The target is a periplasmic heavy metal sensor from Acidobacteriaceae: MTGNSTASGSSSGSGVQFGPPRRWWDDKSAMKTVGISSEQKKNMDAIFDANKPAILSSYQSFLKEQSKLSAISKNSQADKASLFAQIDAVNQARASLQKTVAQMYLEIRQVMSSQQIEKLEKLQ

The starting nanobody, numbered sequentially along its chain: DVQLVESGGGSVQAGGSLRLSCAASGRTRNVNAMAWFRQAPGKEREFVVAINWLGDTTSYADSVKGRFTISVDNAKDTVYLQMNSLKPEDTAVYYCAALRFDLETLDPKIYWGLGTQVTVSS

Modelled complex:
Amino acid sequence: MTGNSTASGSSSGSGVQFGPPRRWWDDKSAMKTVGISSEQKKNMDAIFDANKPAILSSYQSFLKEQSKLSAISKNSQADKASLFAQIDAVNQARASLQKTVAQMYLEIRQVMSSQQIEKLEKLQ
Amino acid sequence: DVQLVESGGGSVQAGGSLRLSCAASGRTRNVNAMAWFRQAPGKEREFVVAINWLGDTTSYADSVKGRFTISVDNAKDTVYLQMNSLKPEDTAVYYCAALRFDLETLDPKIYWGLGTQVTVSS
């Protein structure tokens, strides 16, 4: 039970992946296929470590704001101002999360050649 | 398209332990983070713990730090919550959440499980 069935959003089985869903450069098979050097891996590790706190913080904030909006939607006494403010809060948290993920994605790709990026996209 | 199934809930006495599991299925390749939330009767759903997509970075709510431990088995797409030194205040329905990004637009999608009941008695 619960009013927390799935949050709706777009889901596509096609298109270009923006970044690794995992630390793919720790996978020996993926590293070999893409041709990632040990120096590149070291740089990618540093980029990941530098971005982790912001991404996790943004993720927690987004989940929290979504949870609050769900609670308001179940409250028959919720007023318009509270609802609209919470919608705004959710969207601000969403944008922040998108930016922190995009930041890491762009930094990781900057240590790669275009040929390596093409190989990575075929794997993912 | 991500389905989450929680298990491991039940009743225990204060001081006891429980281990919750959350098995993910469907389009799990792009799940970027997992979290546990809980909701006690009459209260808002509250954050318990989150773990990043590699299982190497965690963040705990202050109320559970030192007592709860999250871990992930990426081969099984399953996250676990070990709950030790349980208190009556931990009584709640525990919900698993997964964050997946649309890789073309970076739109985040949240998937929630149906929850599992944890009851801690005197």

No binder here was made or assayed; all structures and binding effects are predictions.

Q: In the starting design, our reference, CDR2 Leu54 packs against target Arg23 and Phe48. What does L54F do?

A: It is predicted to be neutral. The pose shifts and the ring rests on target Arg22 and Arg23, perhaps trading one contact for another. The reference stays.

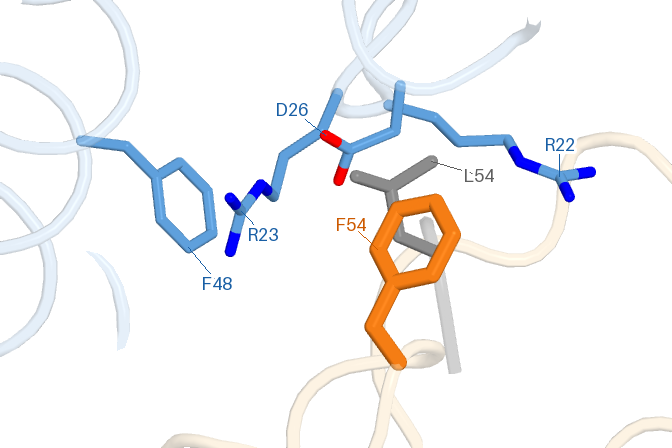
L54F near target Arg22, Arg23 and Phe48, with the old side chain gray, the new orange and target residues blue. Throughout, dashed lines are the polar contacts of just the one model drawn; the text goes by what most predictions agree on, which may be fewer bonds.

Q: CDR1 Arg27 has no consistent target contact. How does R27Q fare?

A: Predicted binding is essentially unchanged, so the swap is dropped. Although the pose moves, glutamine also finds no partner, suggesting this position contributes little.

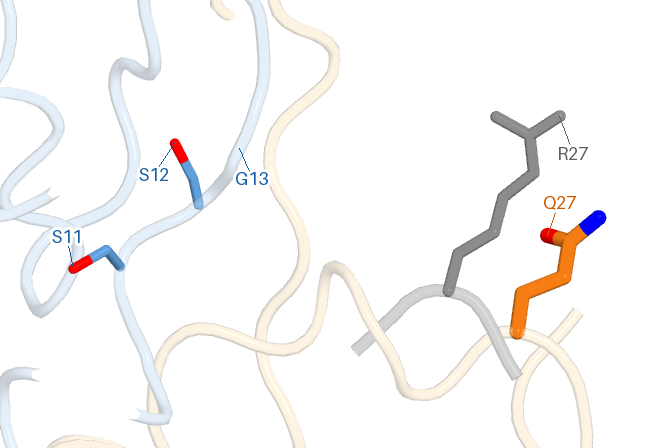
R27Q with target Ser11, Ser12 and Gly13.

Q: CDR1 Arg29 grazes target Leu123, while CDR3 Leu99 packs against target Tyr59, Phe62 and Leu97. What follows from R29Q/L99Y?

A: The pair is predicted to be deleterious and is discarded. No reliable pose emerges. Tyrosine may crowd the helical surface, but neither swap is isolated.

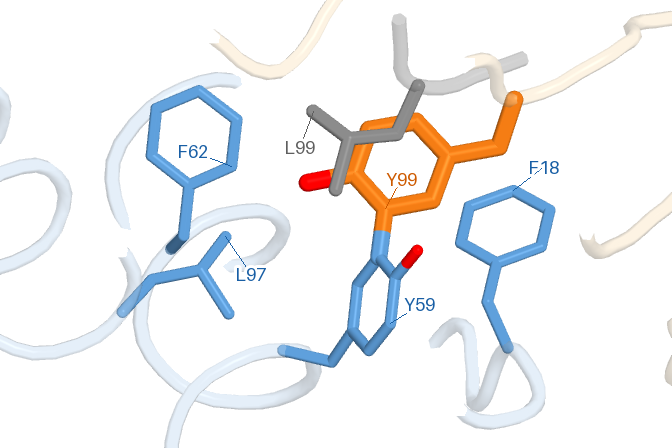
L99Y with target Tyr59, Phe62 and Leu97.

Q: CDR1 Ala33 lies against target Tyr59, and CDR2 Asp56 forms a salt bridge with target Lys52. What about A33I/D56F?

A: This mutant is predicted to weaken binding and is rejected. Its placement is uncertain; added bulk at 33 or the lost charge at 56 could be responsible.

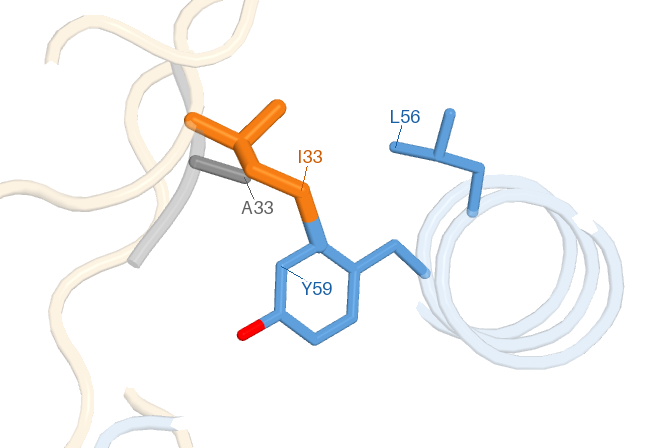
A33I with target Leu56 and Tyr59.

Q: CDR1 Asn30 rests on target Pro21. Does N30S matter?

A: The predicted effect is neutral. In a shifted pose, serine only brushes target Pro20, so the original contact seems dispensable. The reference stands.

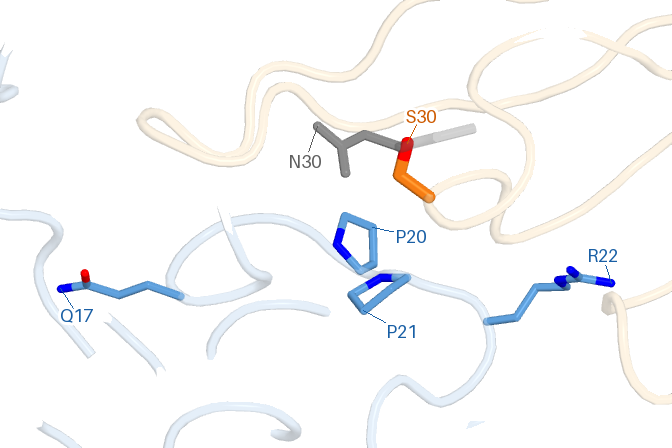
N30S with target Pro20, Pro21 and Arg22.

Q: Binder Ala35 lightly contacts target Tyr59 and Leu63, and CDR3 Phe101 packs against target Leu97 and Val101. How does A35L/F101V compare?

A: Binding is predicted to weaken, and both swaps are dropped. Without a dependable pose, crowding by leucine and lost aromatic packing remain equally plausible.

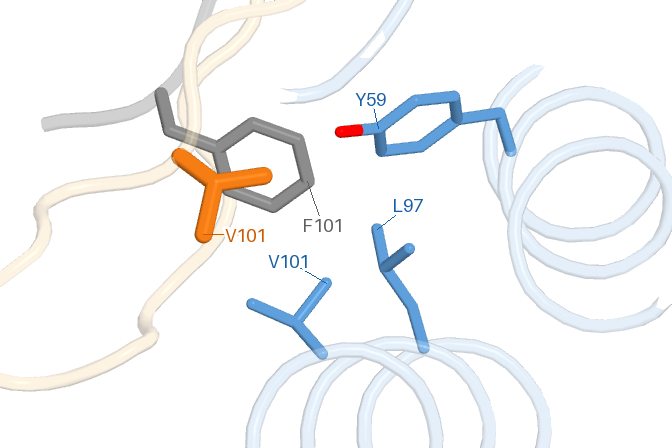
F101V with target Tyr59, Leu97 and Val101.

Q: In CDR3, Leu103 shares a backbone hydrogen bond with target Phe18, and Ile110 packs against target Phe62, Leu63 and Gln66. What does L103P/I110V do?

A: It is predicted to be beneficial and becomes the reference. Valine keeps the same partners, while proline loses the hydrogen bond and skims target Val16, Phe18 and Gly19. Proline might stiffen the loop, but the contacts do not explain the gain.

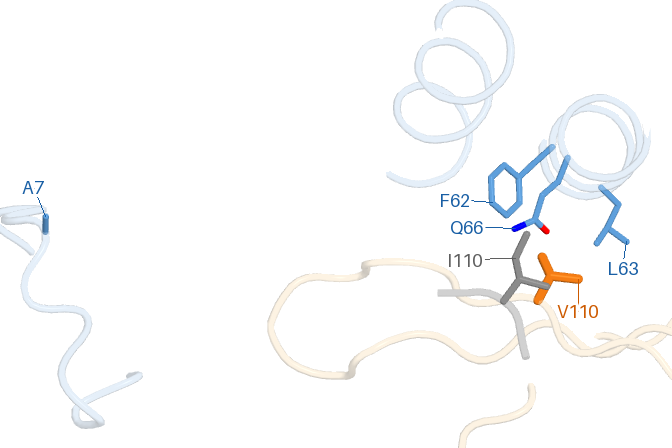
I110V with target Phe62, Leu63 and Gln66.

Q: CDR2 Asn52 sits at the edge of target Phe48 and Lys52. What happens with N52M?

A: The swap is predicted to be neutral and is not kept. Methionine reaches target Ile55 and Leu56, but this hydrophobic packing apparently brings no net benefit.

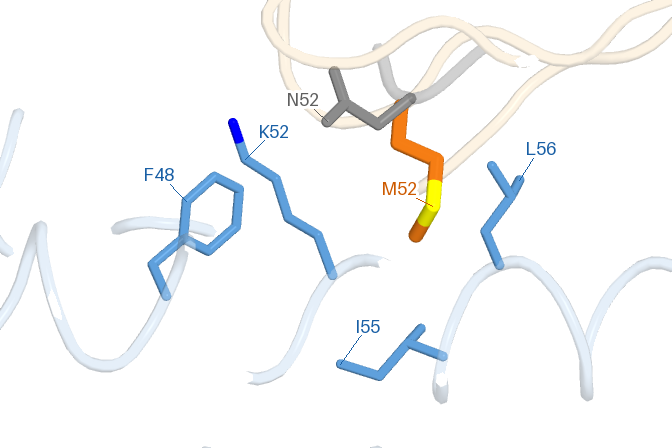
N52M with target Phe48, Lys52, Ile55 and Leu56.

Q: CDR1 Asn32 grazes target Pro21 and Arg22. What is expected of N32Q?

A: It is predicted to strengthen binding and joins the reference. The longer amide keeps the same faint contacts, and binder Ser59 stops packing against target Leu56. Neither observation explains the improvement.

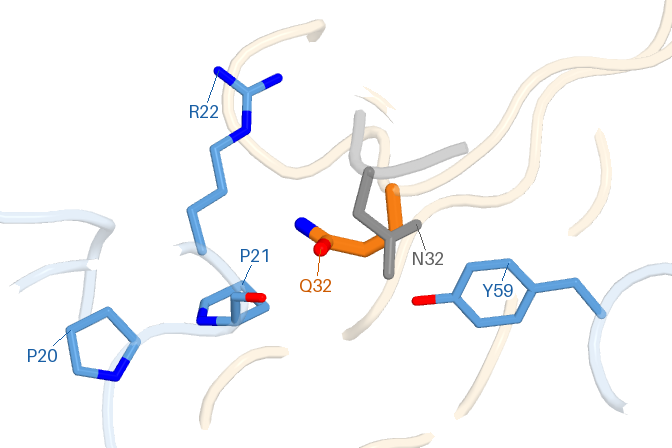
N32Q with target Pro21, Arg22 and Tyr59.

Q: Binder Leu54 packs against target Phe48, and CDR3 Glu104 brushes target Ser14 and Phe18. How does L54G/E104A fare?

A: A deleterious effect is predicted, so the reference stays. Glycine has no lasting contact, alanine grazes target Gln17 and Phe18, and binder Trp53 leaves target Arg23. Reduced CDR2 packing may be the cost, though either swap could contribute.

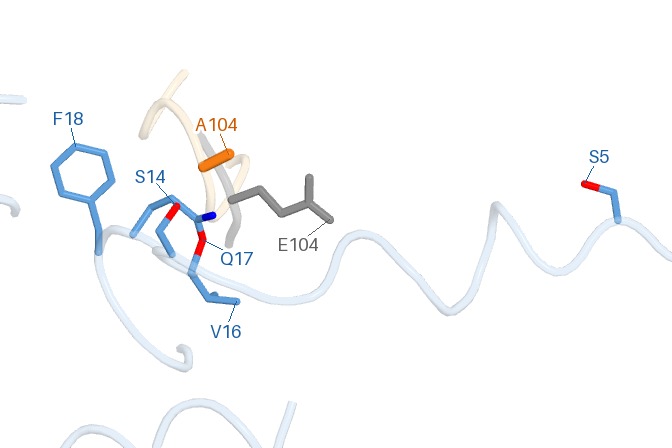
E104A with target Ser14, Gln17 and Phe18.

Q: Binder Leu99 contacts target Tyr59, Phe62 and Leu97. What does L99A do?

A: Alanine is predicted to be beneficial and is carried forward. The pose shifts, and Ala99 packs against target Tyr59 and hydrogen-bonds to it through its backbone. Binder Trp112 gains a hydrogen bond to target Gln66, and binder Asp77 a salt bridge to target Arg22. Less bulk probably lets the nanobody settle differently against the helix.

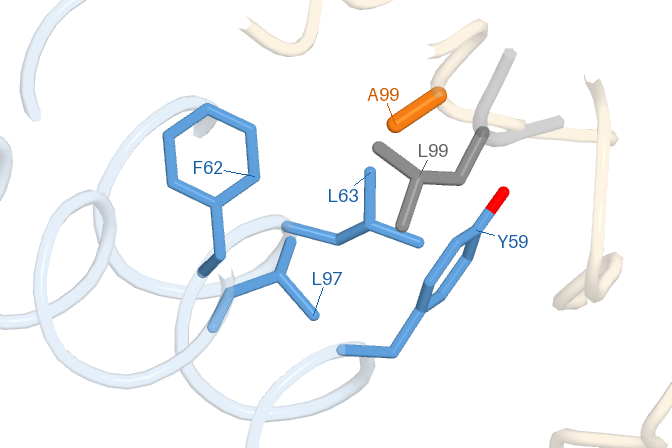
L99A with target Tyr59, Phe62, Leu63 and Leu97.

Q: Binder Val110 nestles against target Phe62, Leu63 and Gln66. What about V110F?

A: It is predicted to weaken binding sharply and is discarded. No credible pose results. A site that accommodates isoleucine and valine likely lacks room for a ring.

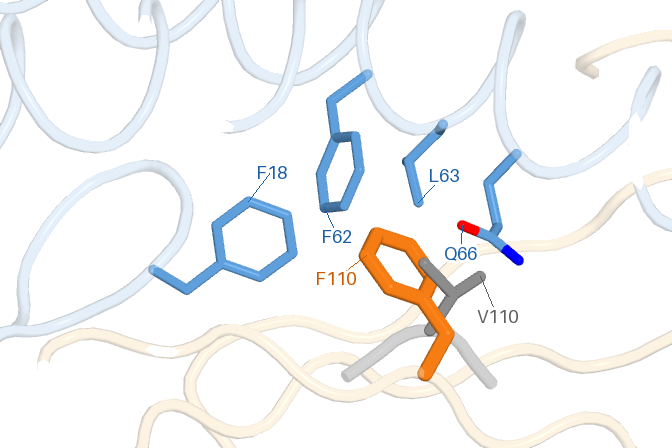
V110F with target Phe62, Leu63 and Gln66.

Q: Binder Asn52 now grazes target Phe48, Lys52 and Leu56. How does N52M fare in this reference?

A: Here it is predicted to be strongly deleterious and is rejected. Methionine again reaches target Ile55 and Leu56, but the pose shifts and binder Phe101 loses target Tyr59. With N32Q and L99A present, the interface may no longer accommodate a swap it once tolerated.

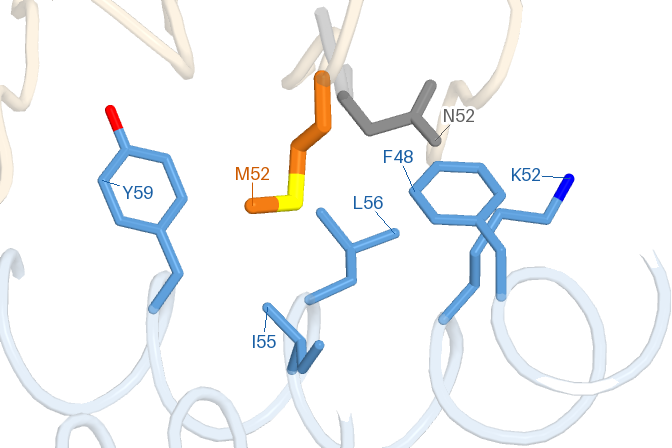
N52M with target Ile55, Leu56 and Tyr59.

Q: Binder Asp56 forms a salt bridge with target Lys52, near the like-charged target Asp49, and CDR3 Asp107 forms one with target Arg94. What does D56N/D107Y do?

A: The mutant is predicted to weaken binding greatly and is dropped. Asparagine hydrogen-bonds to target Lys52 and tyrosine packs against target Arg94, while binder Leu106 loses its backbone hydrogen bond to target Gln98. Neutral contacts seem poor replacements for the salt bridges, whose separate contributions are unknown.

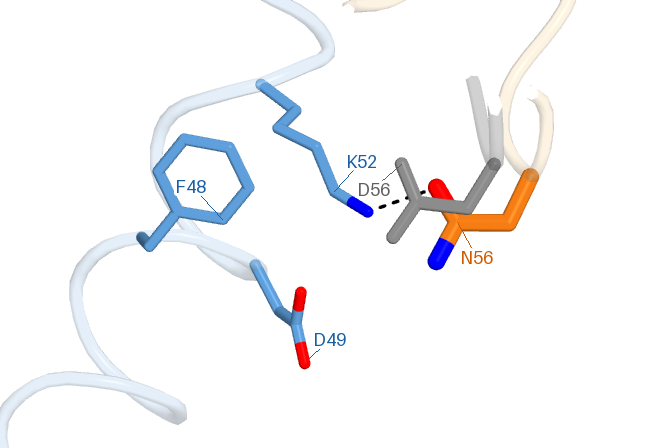
D56N with target Phe48, Asp49 and Lys52.

Q: Binder Leu54 lies against target Arg23 and Phe48. Does L54M change anything?

A: A neutral result is predicted, and leucine stays. Methionine keeps both partners, suggesting that various sizeable hydrophobic residues serve here.

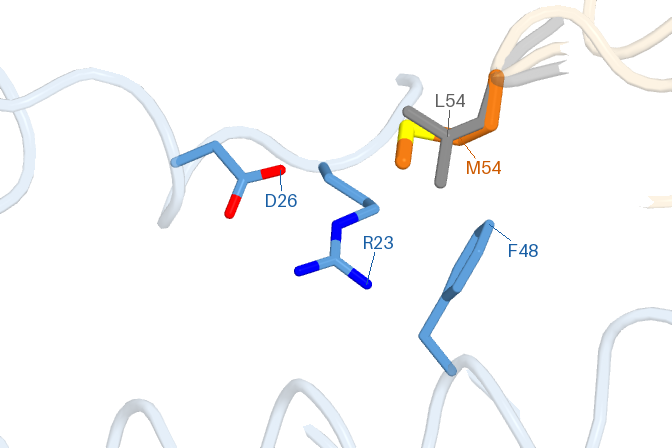
L54M with target Arg23, Asp26 and Phe48.

Q: Binder Ala99 packs against and hydrogen-bonds to target Tyr59. CDR3 Leu106 contacts target Phe18, Val101 and Ala102, and its backbone bonds to target Gln98. What follows from A99R/L106N?

A: The pair is predicted to be highly deleterious and is set aside. No trustworthy pose is found. Arginine may be too large, asparagine too polar for its hydrophobic neighbors, or both.

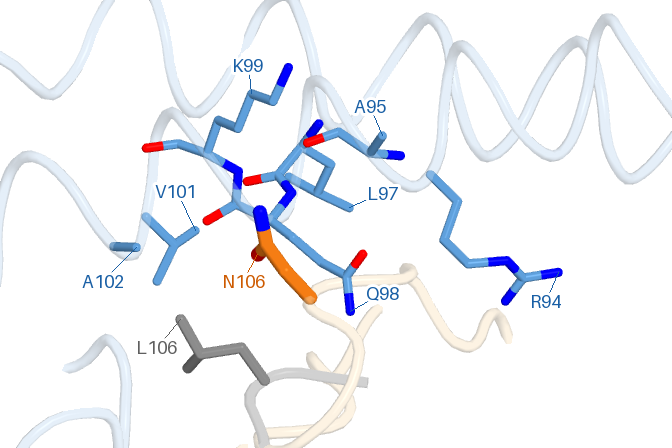
L106N, laid onto the earlier design's pose, with target Gln98, Val101 and Ala102.

Q: CDR3 Arg100 has no persistent target contact, and Glu104 skims target Gly15 and Phe18. How does R100G/E104R compare?

A: It is predicted to strengthen binding and becomes the reference. Gly100 remains out of contact, while Arg104 forms a backbone hydrogen bond with target Val16. Binder Ala99 gains packing against target Leu63 but loses its hydrogen bond to target Tyr59, and binder Asp77 loses its salt bridge. A reshaped CDR3 may explain the gain, though neither swap can be credited alone.

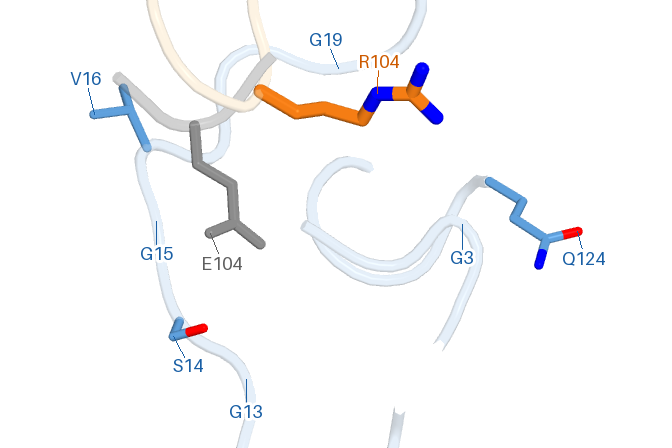
E104R with target Gly15, Val16 and Gly19.

Q: Binder Asn30 now only brushes target Pro21. What does N30S do here?

A: It is again predicted to be neutral and is not adopted. Serine makes no regular contact, consistent with a peripheral position.

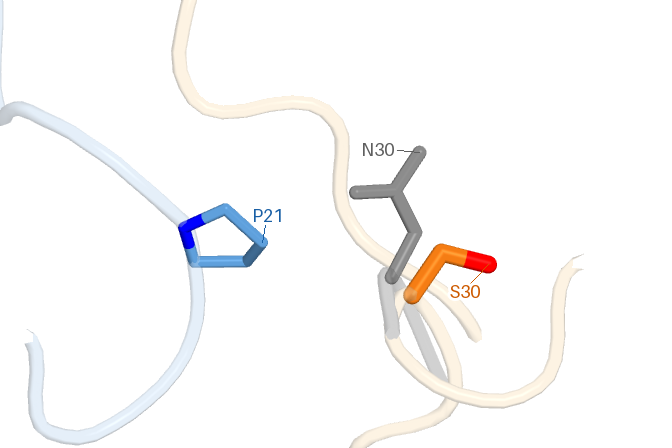
N30S with target Pro21.

The best design carries N32Q/L99A/R100G/L103P/E104R/I110V and is predicted to bind far better than the start, with a confidently modelled interface: DVQLVESGGGSVQAGGSLRLSCAASGRTRNVQAMAWFRQAPGKEREFVVAINWLGDTTSYADSVKGRFTISVDNAKDTVYLQMNSLKPEDTAVYYCAAAGFDPRTLDPKVYWGLGTQVTVSS

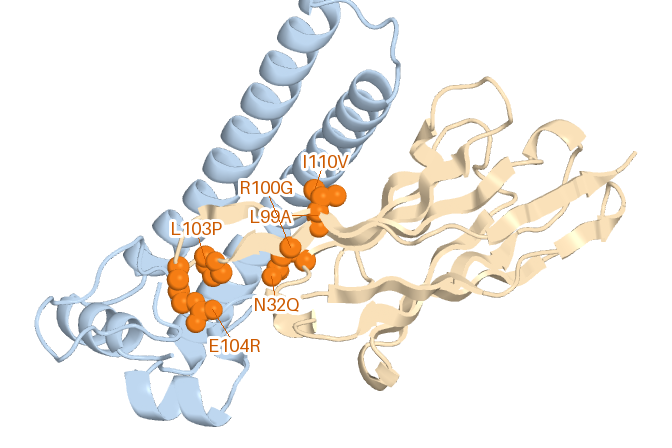
The final complex, with target pale blue, binder pale orange and side chains that differ from the start as orange spheres.

The predictions favor close hydrophobic packing against the target's helical Tyr59, Phe62, Leu63, Leu97 and Val101, supplied by binder Ala33, Phe37, Ala99, Phe101, Pro108 and Val110. Position 99 does best small, and 110 suits a compact aliphatic residue. Along the target's Val16 to Arg23 loop, the favored design uses backbone hydrogen bonds from CDR1 and Arg104, with packing from Trp53, Pro103 and Leu106. Glutamine is preferred at binder position 32, for unclear reasons.

The predictions also favor a sizeable hydrophobic residue at binder position 54 and keeping Asp56 and Asp107 opposite target Lys52 and Arg94, although those acids were changed only in paired swaps. They argue against phenylalanine at 110, methionine at 52 in the remodelled interface and, less certainly, added bulk at 33, 35 or 99 and a polar residue at 106.